The target is a CBS domain-containing protein from Catellatospora, possibly just one domain of it.

Target sequence: MKAIYATPVPADMRHCAWTRRPVTEVMSSPVLAAPSSVTLDEALQQMLTGGFRHLAIVDEQGCCVGVLAARAVAAAAAGHRSLAELTAAEVLDHEAAVLDSHAVVVDAARLMRSTAVDAVALVDDSGHPVGMLTSSDLIRLIAS

Starting binder sequence: PINPSFKFKDLEDMTREELYELVKRAKSKIEEALKKVPDEESKEEIEILKDVFLKEIKRLLNS

Nothing here was measured: every structure and every effect on binding is a computed prediction.

The first mutant combines two swaps in the binder, Ile2 to Tyr and Leu49 to Lys. Ile2 lies in a loop with no steady target contact, while Leu49, on helix 2, packs against the target's Trp18, Thr19, Val105, Val106, Ala109 and Ile142. The predicted consequence is greatly weakened binding, and the starting design remains the incumbent. The mutant cannot be placed on the target with confidence. Burying a charge in that largely nonpolar pocket is the likely cause, though the swaps are not separated.

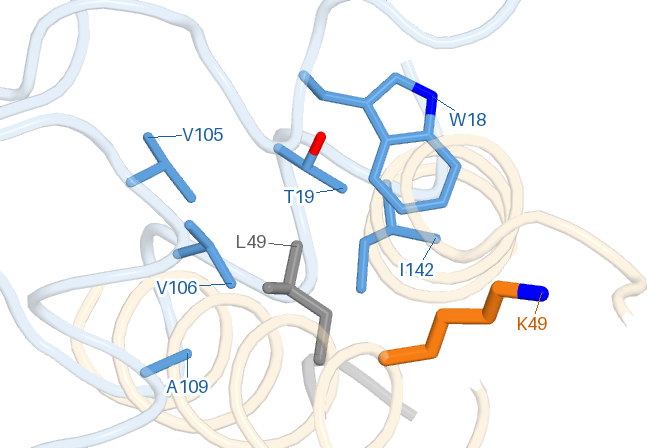
Leu49 to Lys, laid onto the earlier pose beside Trp18, Val106 and Ile142, with the old side chain gray, the new one orange and target residues blue. These views use one predicted model apiece and draw its polar contacts as dashes; the discussion ignores those that don't recur across predictions.

Phe53, also on binder helix 2, rests against the target's Ile139. Phe53 to Leu renders the binder neither more nor less potent in the prediction, and is not adopted. Leucine touches both Ile139 and Ile142, while the binder's Ile30 gains contact with the target's Trp18 and its Glu56 hydrogen-bonds to Ser136. The aromatic ring appears dispensable.

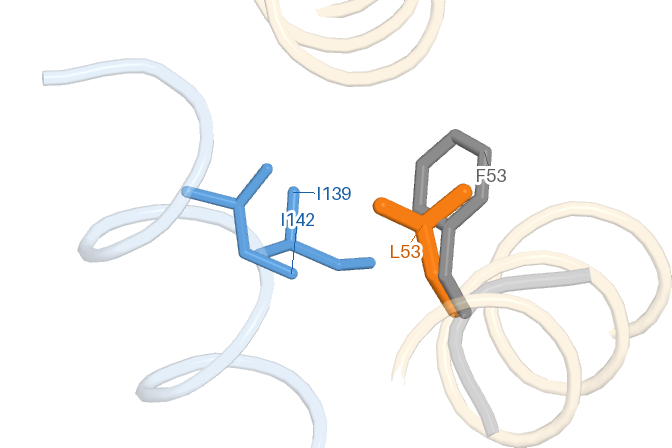
Phe53 to Leu, with the target's Ile139 and Ile142.

The next swap is Glu56 to Lys, on helix 2. The glutamate packs against the target's Ser135 and Ile139 and hydrogen-bonds to Ser135, with its negative charge close to that of Asp118. This mutant is classed as affinity-enhancing by prediction and becomes the incumbent. Lysine keeps the packing but loses the hydrogen bond, and the binder's Val52 now reaches Ser135. Relief of the repulsion from Asp118 probably outweighs the lost bond.

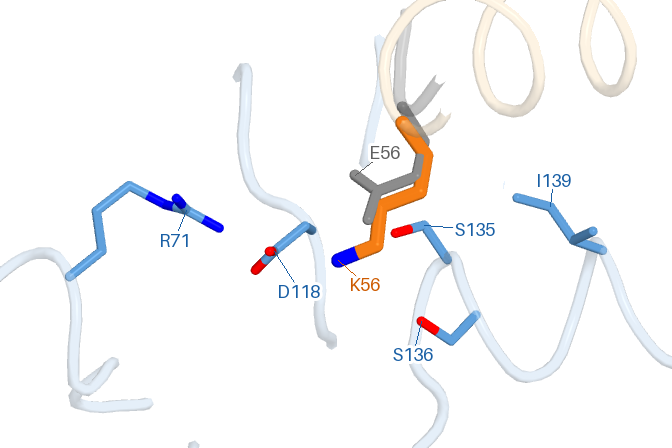
Glu56 to Lys, with the target's Arg71, Asp118, Ser135, Ser136 and Ile139.

Phe8 sits in the binder's opening loop and, in the incumbent, has no lasting contact with the target. The takeaway for Phe8 to Leu is that predicted binding holds steady, so the incumbent stays. Leucine finds no regular partner either, which plausibly explains the indifference.

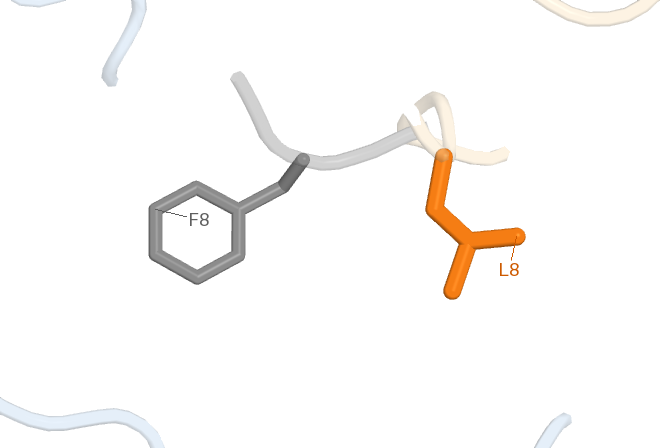
Phe8 to Leu, with the old binder laid onto the new pose and no target residue close enough to draw.

Arg59 to Gln alters a helix 2 residue that forms a salt bridge with the target's Asp118 but also lies against the like-charged Arg71. The computed consequence is preserved binding, and the swap is set aside. Glutamine only grazes Arg71. Removing the charge takes away an attraction and a repulsion together, and the two may roughly cancel.

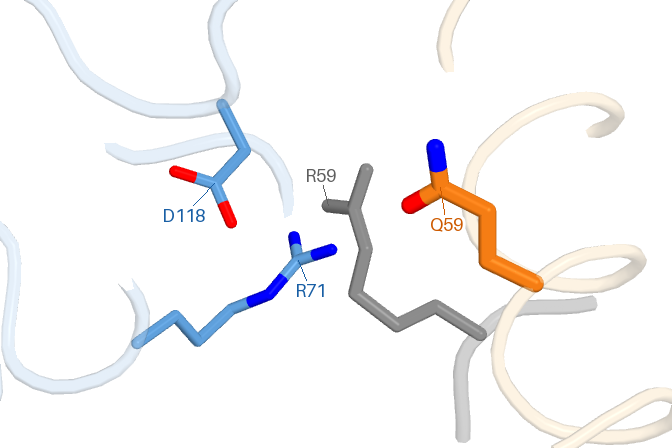
Arg59 to Gln, with the target's Arg71 and Asp118.

Lys9, in the opening loop, hydrogen-bonds through its backbone to the target's Arg140. Lys9 to Tyr leaves the binder about as potent as the incumbent in the prediction, and is not kept. Tyrosine makes only glancing contact with Arg140, while the binder's Phe8 settles against the target's Gly51. The loop seems able to trade one peripheral contact for another.

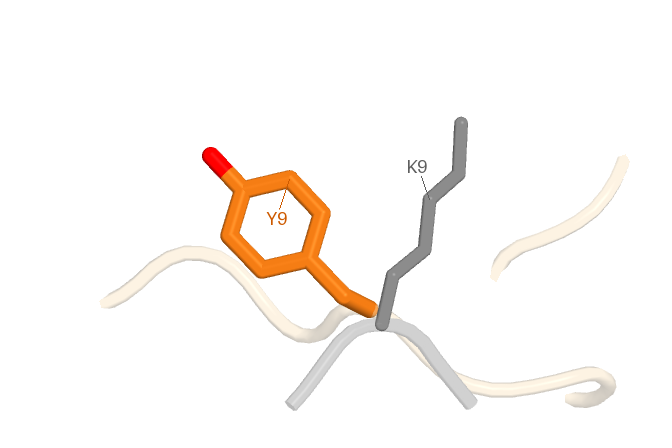
Lys9 to Tyr, with no target residue near enough to be shown.

Ile2 to Leu revisits a loop position that has no consistent partner on the target. The mutant's predicted classification is affinity-neutral, and the incumbent stands. Leucine is equally uninvolved, as might be expected of a conservative swap away from the interface.

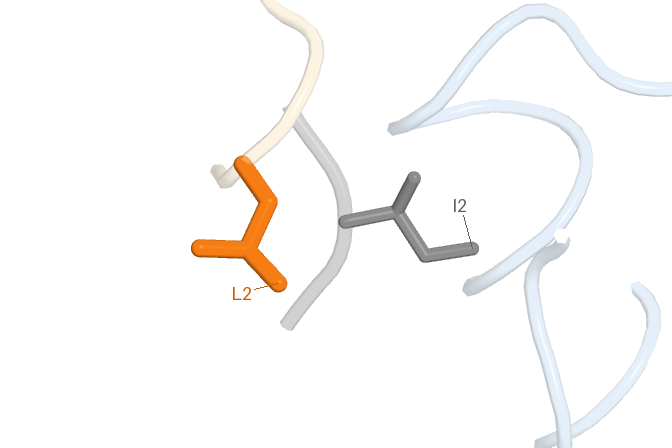
Ile2 to Leu, with the old binder laid onto the new pose and no target residue within drawing range.

Ala26, on binder helix 1, packs against the target's Ala143. For Ala26 to Tyr, the takeaway is that modelled binding deteriorates sharply, and the swap is dropped. Tyrosine meets Ile142 instead, and the binder loses the packing of Arg25 on Ala143, Lys56 on Ser135 and Ile57 on Ile139. Losses on both binder helices suggest that the long, rigid ring wedges them away from the target.

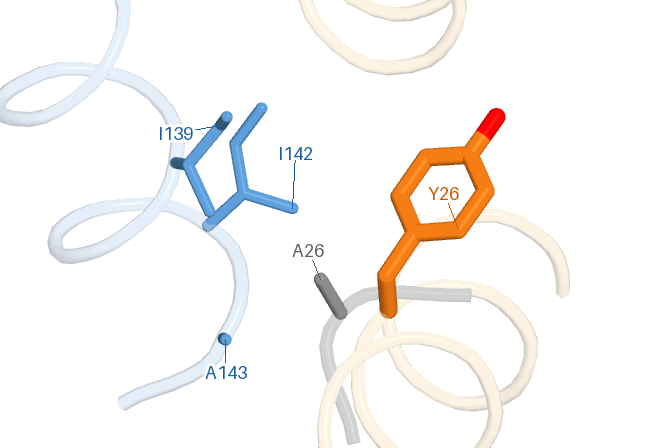
Ala26 to Tyr, with the target's Ile139, Ile142 and Ala143.

Another mutant pairs Phe8 to Leu with Ala26 to Leu, replacing the unengaged loop phenylalanine and the alanine that faces the target's Ala143. The predicted consequence is strengthened binding, and both swaps pass into a new incumbent. The pose shifts, with Leu26 spanning the target's Ile139, Ile142 and Ala143 and Leu8 lying against Arg140. The binder's Lys29 and Ile30 gain contact with Trp18, and its Phe53 with Ile142. In exchange, Asp13 gives up its salt bridge to the target's Arg53, Leu22 leaves Ala143, and Ile30 leaves Ile142.

Since Phe8 to Leu made little difference alone, Leu26 is the likelier contributor, although a joint effect remains possible. Leucine may fill nonpolar space that alanine leaves empty and tyrosine overfills.

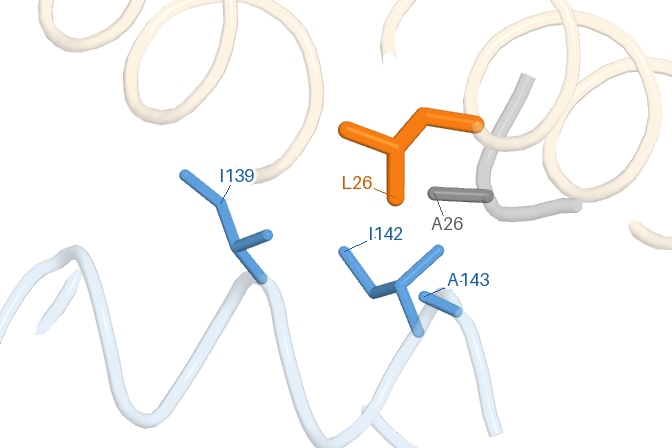
Ala26 to Leu, with the target's Ile139, Ile142 and Ala143.

Ile48, on helix 2, lies across the target's Val106, Ala109, Arg110 and Arg113. Ile48 to Ala renders the binder less potent in the prediction, and the incumbent keeps its isoleucine. Alanine scarcely reaches these residues. The binder's Glu44 forms new salt bridges with Arg110 and Arg113, and Lys29 takes over from Arg25 in packing on the target's Ala143. Exposed ion pairs apparently cannot repay the lost nonpolar packing, to which the arginines' hydrocarbon stems can contribute.

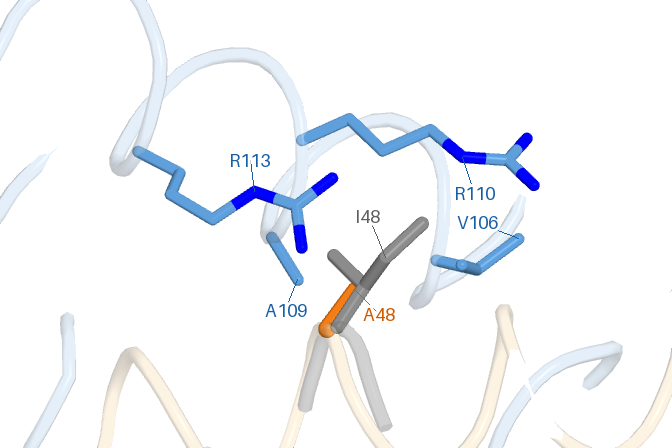
Ile48 to Ala, with the target's Val106, Ala109, Arg110 and Arg113.

Val52 to Leu enlarges a helix 2 residue nestled among the target's Ala109, Met112, Ser135 and Leu138. This mutant is classed as strongly affinity-reducing by prediction and is discarded. Leucine retains only Ala109 and Met112. The binder's Ile48 also loses Val106, and its Asp51 loses both packing and a salt bridge with Arg113. The recess probably fits valine closely, so that a longer side chain lifts this stretch of helix.

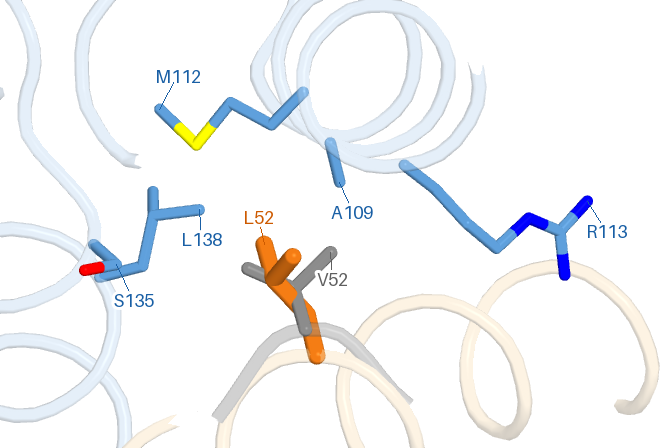
Val52 to Leu, with the target's Ala109, Met112, Arg113, Ser135 and Leu138.

Lys29 to Arg and Leu49 to Ile come together in the next mutant. Lys29, on helix 1, packs against the target's Trp18 and Ile142 and hydrogen-bonds to the backbone of Ser144, while Leu49 occupies the pocket lined by Trp18, Thr19, Val105, Val106, Ala109 and Ile142. The takeaway is that predicted binding deteriorates, and the pair is not adopted. Arg29 bonds to the backbone of Ile142, Ala143 and Ser144 but leaves Trp18, and Ile49 keeps only Thr19 and Ile142. The emptier pocket is a plausible cause, but this mutant alone cannot assign the loss.

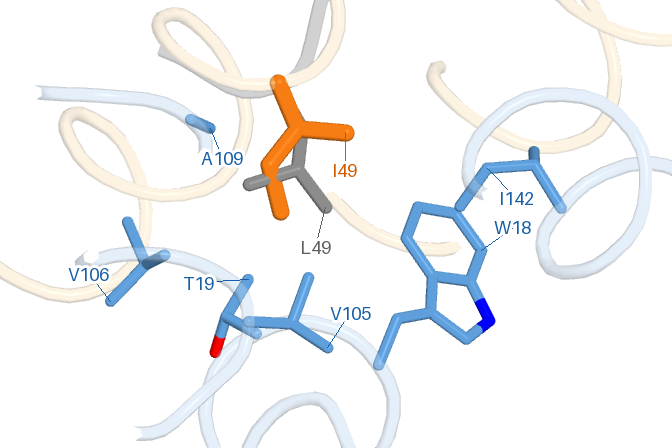
Leu49 to Ile in the double mutant, with the target's Trp18, Thr19, Val105, Val106, Ala109 and Ile142.

Lys29 to Arg is then made alone, replacing the lysine that touches the target's Trp18, Ile142 and Ser144. The modelled consequence is preserved binding, so lysine stays. Arginine packs against Trp18, Ile142 and Ala143 and hydrogen-bonds to the backbone of Ile142 and Ser144, while the binder's Leu49 slips off Ala109. Either long, basic side chain seems adequate here.

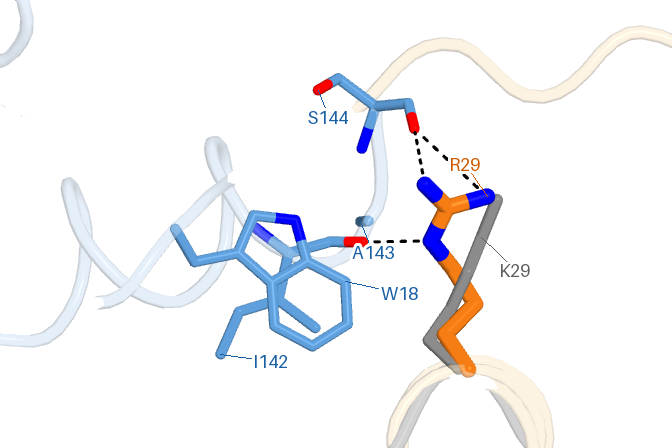
Lys29 to Arg, with the target's Trp18, Ile142, Ala143 and Ser144.

Leu49 to Ile is likewise made alone, in the pocket between the target's Trp18 and Ala109. It renders the binder less potent in the prediction and is rejected, which points to it as the liability in the double mutant. Isoleucine still touches Trp18, Thr19, Val106 and Ile142, but misses Val105 and Ala109. The binder's Ile46 gains contact with Trp18 as Lys29 loses it, and Ile48 parts from Val106. Isoleucine has leucine's volume but branches nearer the backbone, so it probably fills the pocket less well.

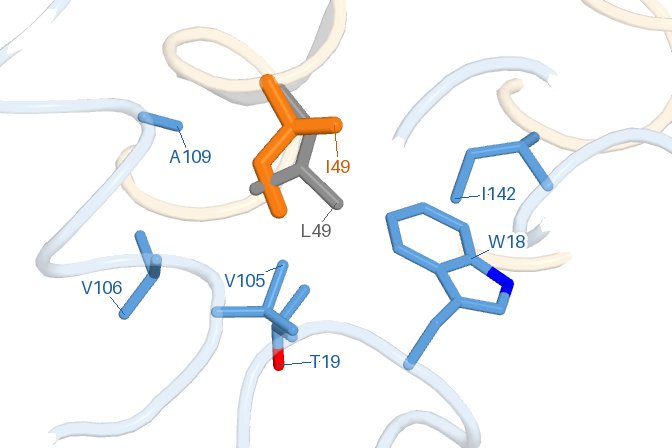
Leu49 to Ile alone, with the target's Trp18, Thr19, Val105, Val106, Ala109 and Ile142.

Phe53 to Ala removes a helix 2 ring that now lies against the target's Ile139 and Ile142. The mutant's predicted classification is affinity-enhancing, and it becomes the incumbent. Alanine hardly meets either isoleucine, and the binder's Asp51 stops packing against Arg113, so the contacts do not explain the gain. With Leu26 now covering the same isoleucines, a smaller neighbor may ease crowding. Leucine at position 53 was neutral, but was tried before Leu26 was present.

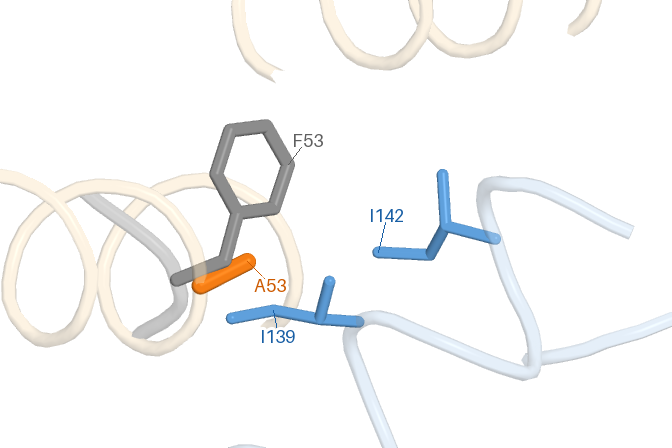
Phe53 to Ala, with the target's Ile139 and Ile142.

Glu12 to Asp is combined with Lys36 to Ala. The binder's loop residue Glu12 rests against the target's Arg53, while Lys36, on helix 1, has no persistent contact. The takeaway is that computed binding holds steady, and neither swap is kept. Asp12 adds a salt bridge to Arg53, and Ala36 touches His15. These contacts may be too exposed to matter, though opposing effects cannot be excluded.

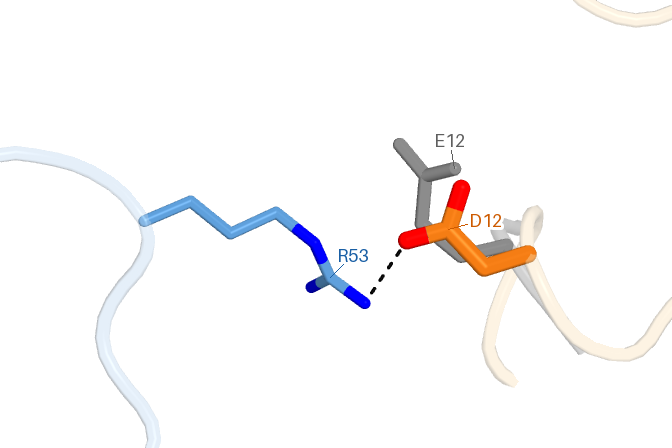
Glu12 to Asp, with the target's Arg53.

The best design overall carries Phe8 to Leu, Ala26 to Leu, Phe53 to Ala and Glu56 to Lys. It is predicted to bind far better than the starting design, with a confidently modelled interface in which its Lys56 forms a salt bridge to the target's Asp118.

Final binder sequence: PINPSFKLKDLEDMTREELYELVKRLKSKIEEALKKVPDEESKEEIEILKDVALKKIKRLLNS

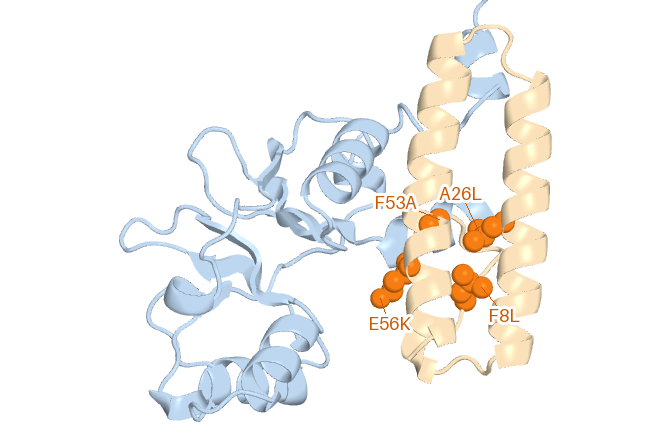
The whole final complex, with the target pale blue, the binder pale orange and side chains that differ from the start as orange spheres.

Against this target, the predictions favor closely fitted aliphatic side chains on both binder helices. Helix 2 carries the core: leucine at 49 for the pocket beside the target's Trp18 and Val105, isoleucine at 48 across Val106 and the stems of Arg110 and Arg113, and valine at 52 beside Met112 and Leu138. On helix 1, leucine at 26 suits the target's Ile139, Ile142 and Ala143, and in its presence alanine is preferred to phenylalanine at 53. Near the target's Asp118, position 56 does better with lysine than glutamate. Position 29 accepts lysine or arginine, while 59 and the opening loop tolerate the swaps tried.

The predictions argue against tyrosine at 26, alanine at 48, leucine at 52, and isoleucine or, probably, a charge at 49. They give little reward for extra polar contacts at the rim, and favor keeping the nonpolar core snug.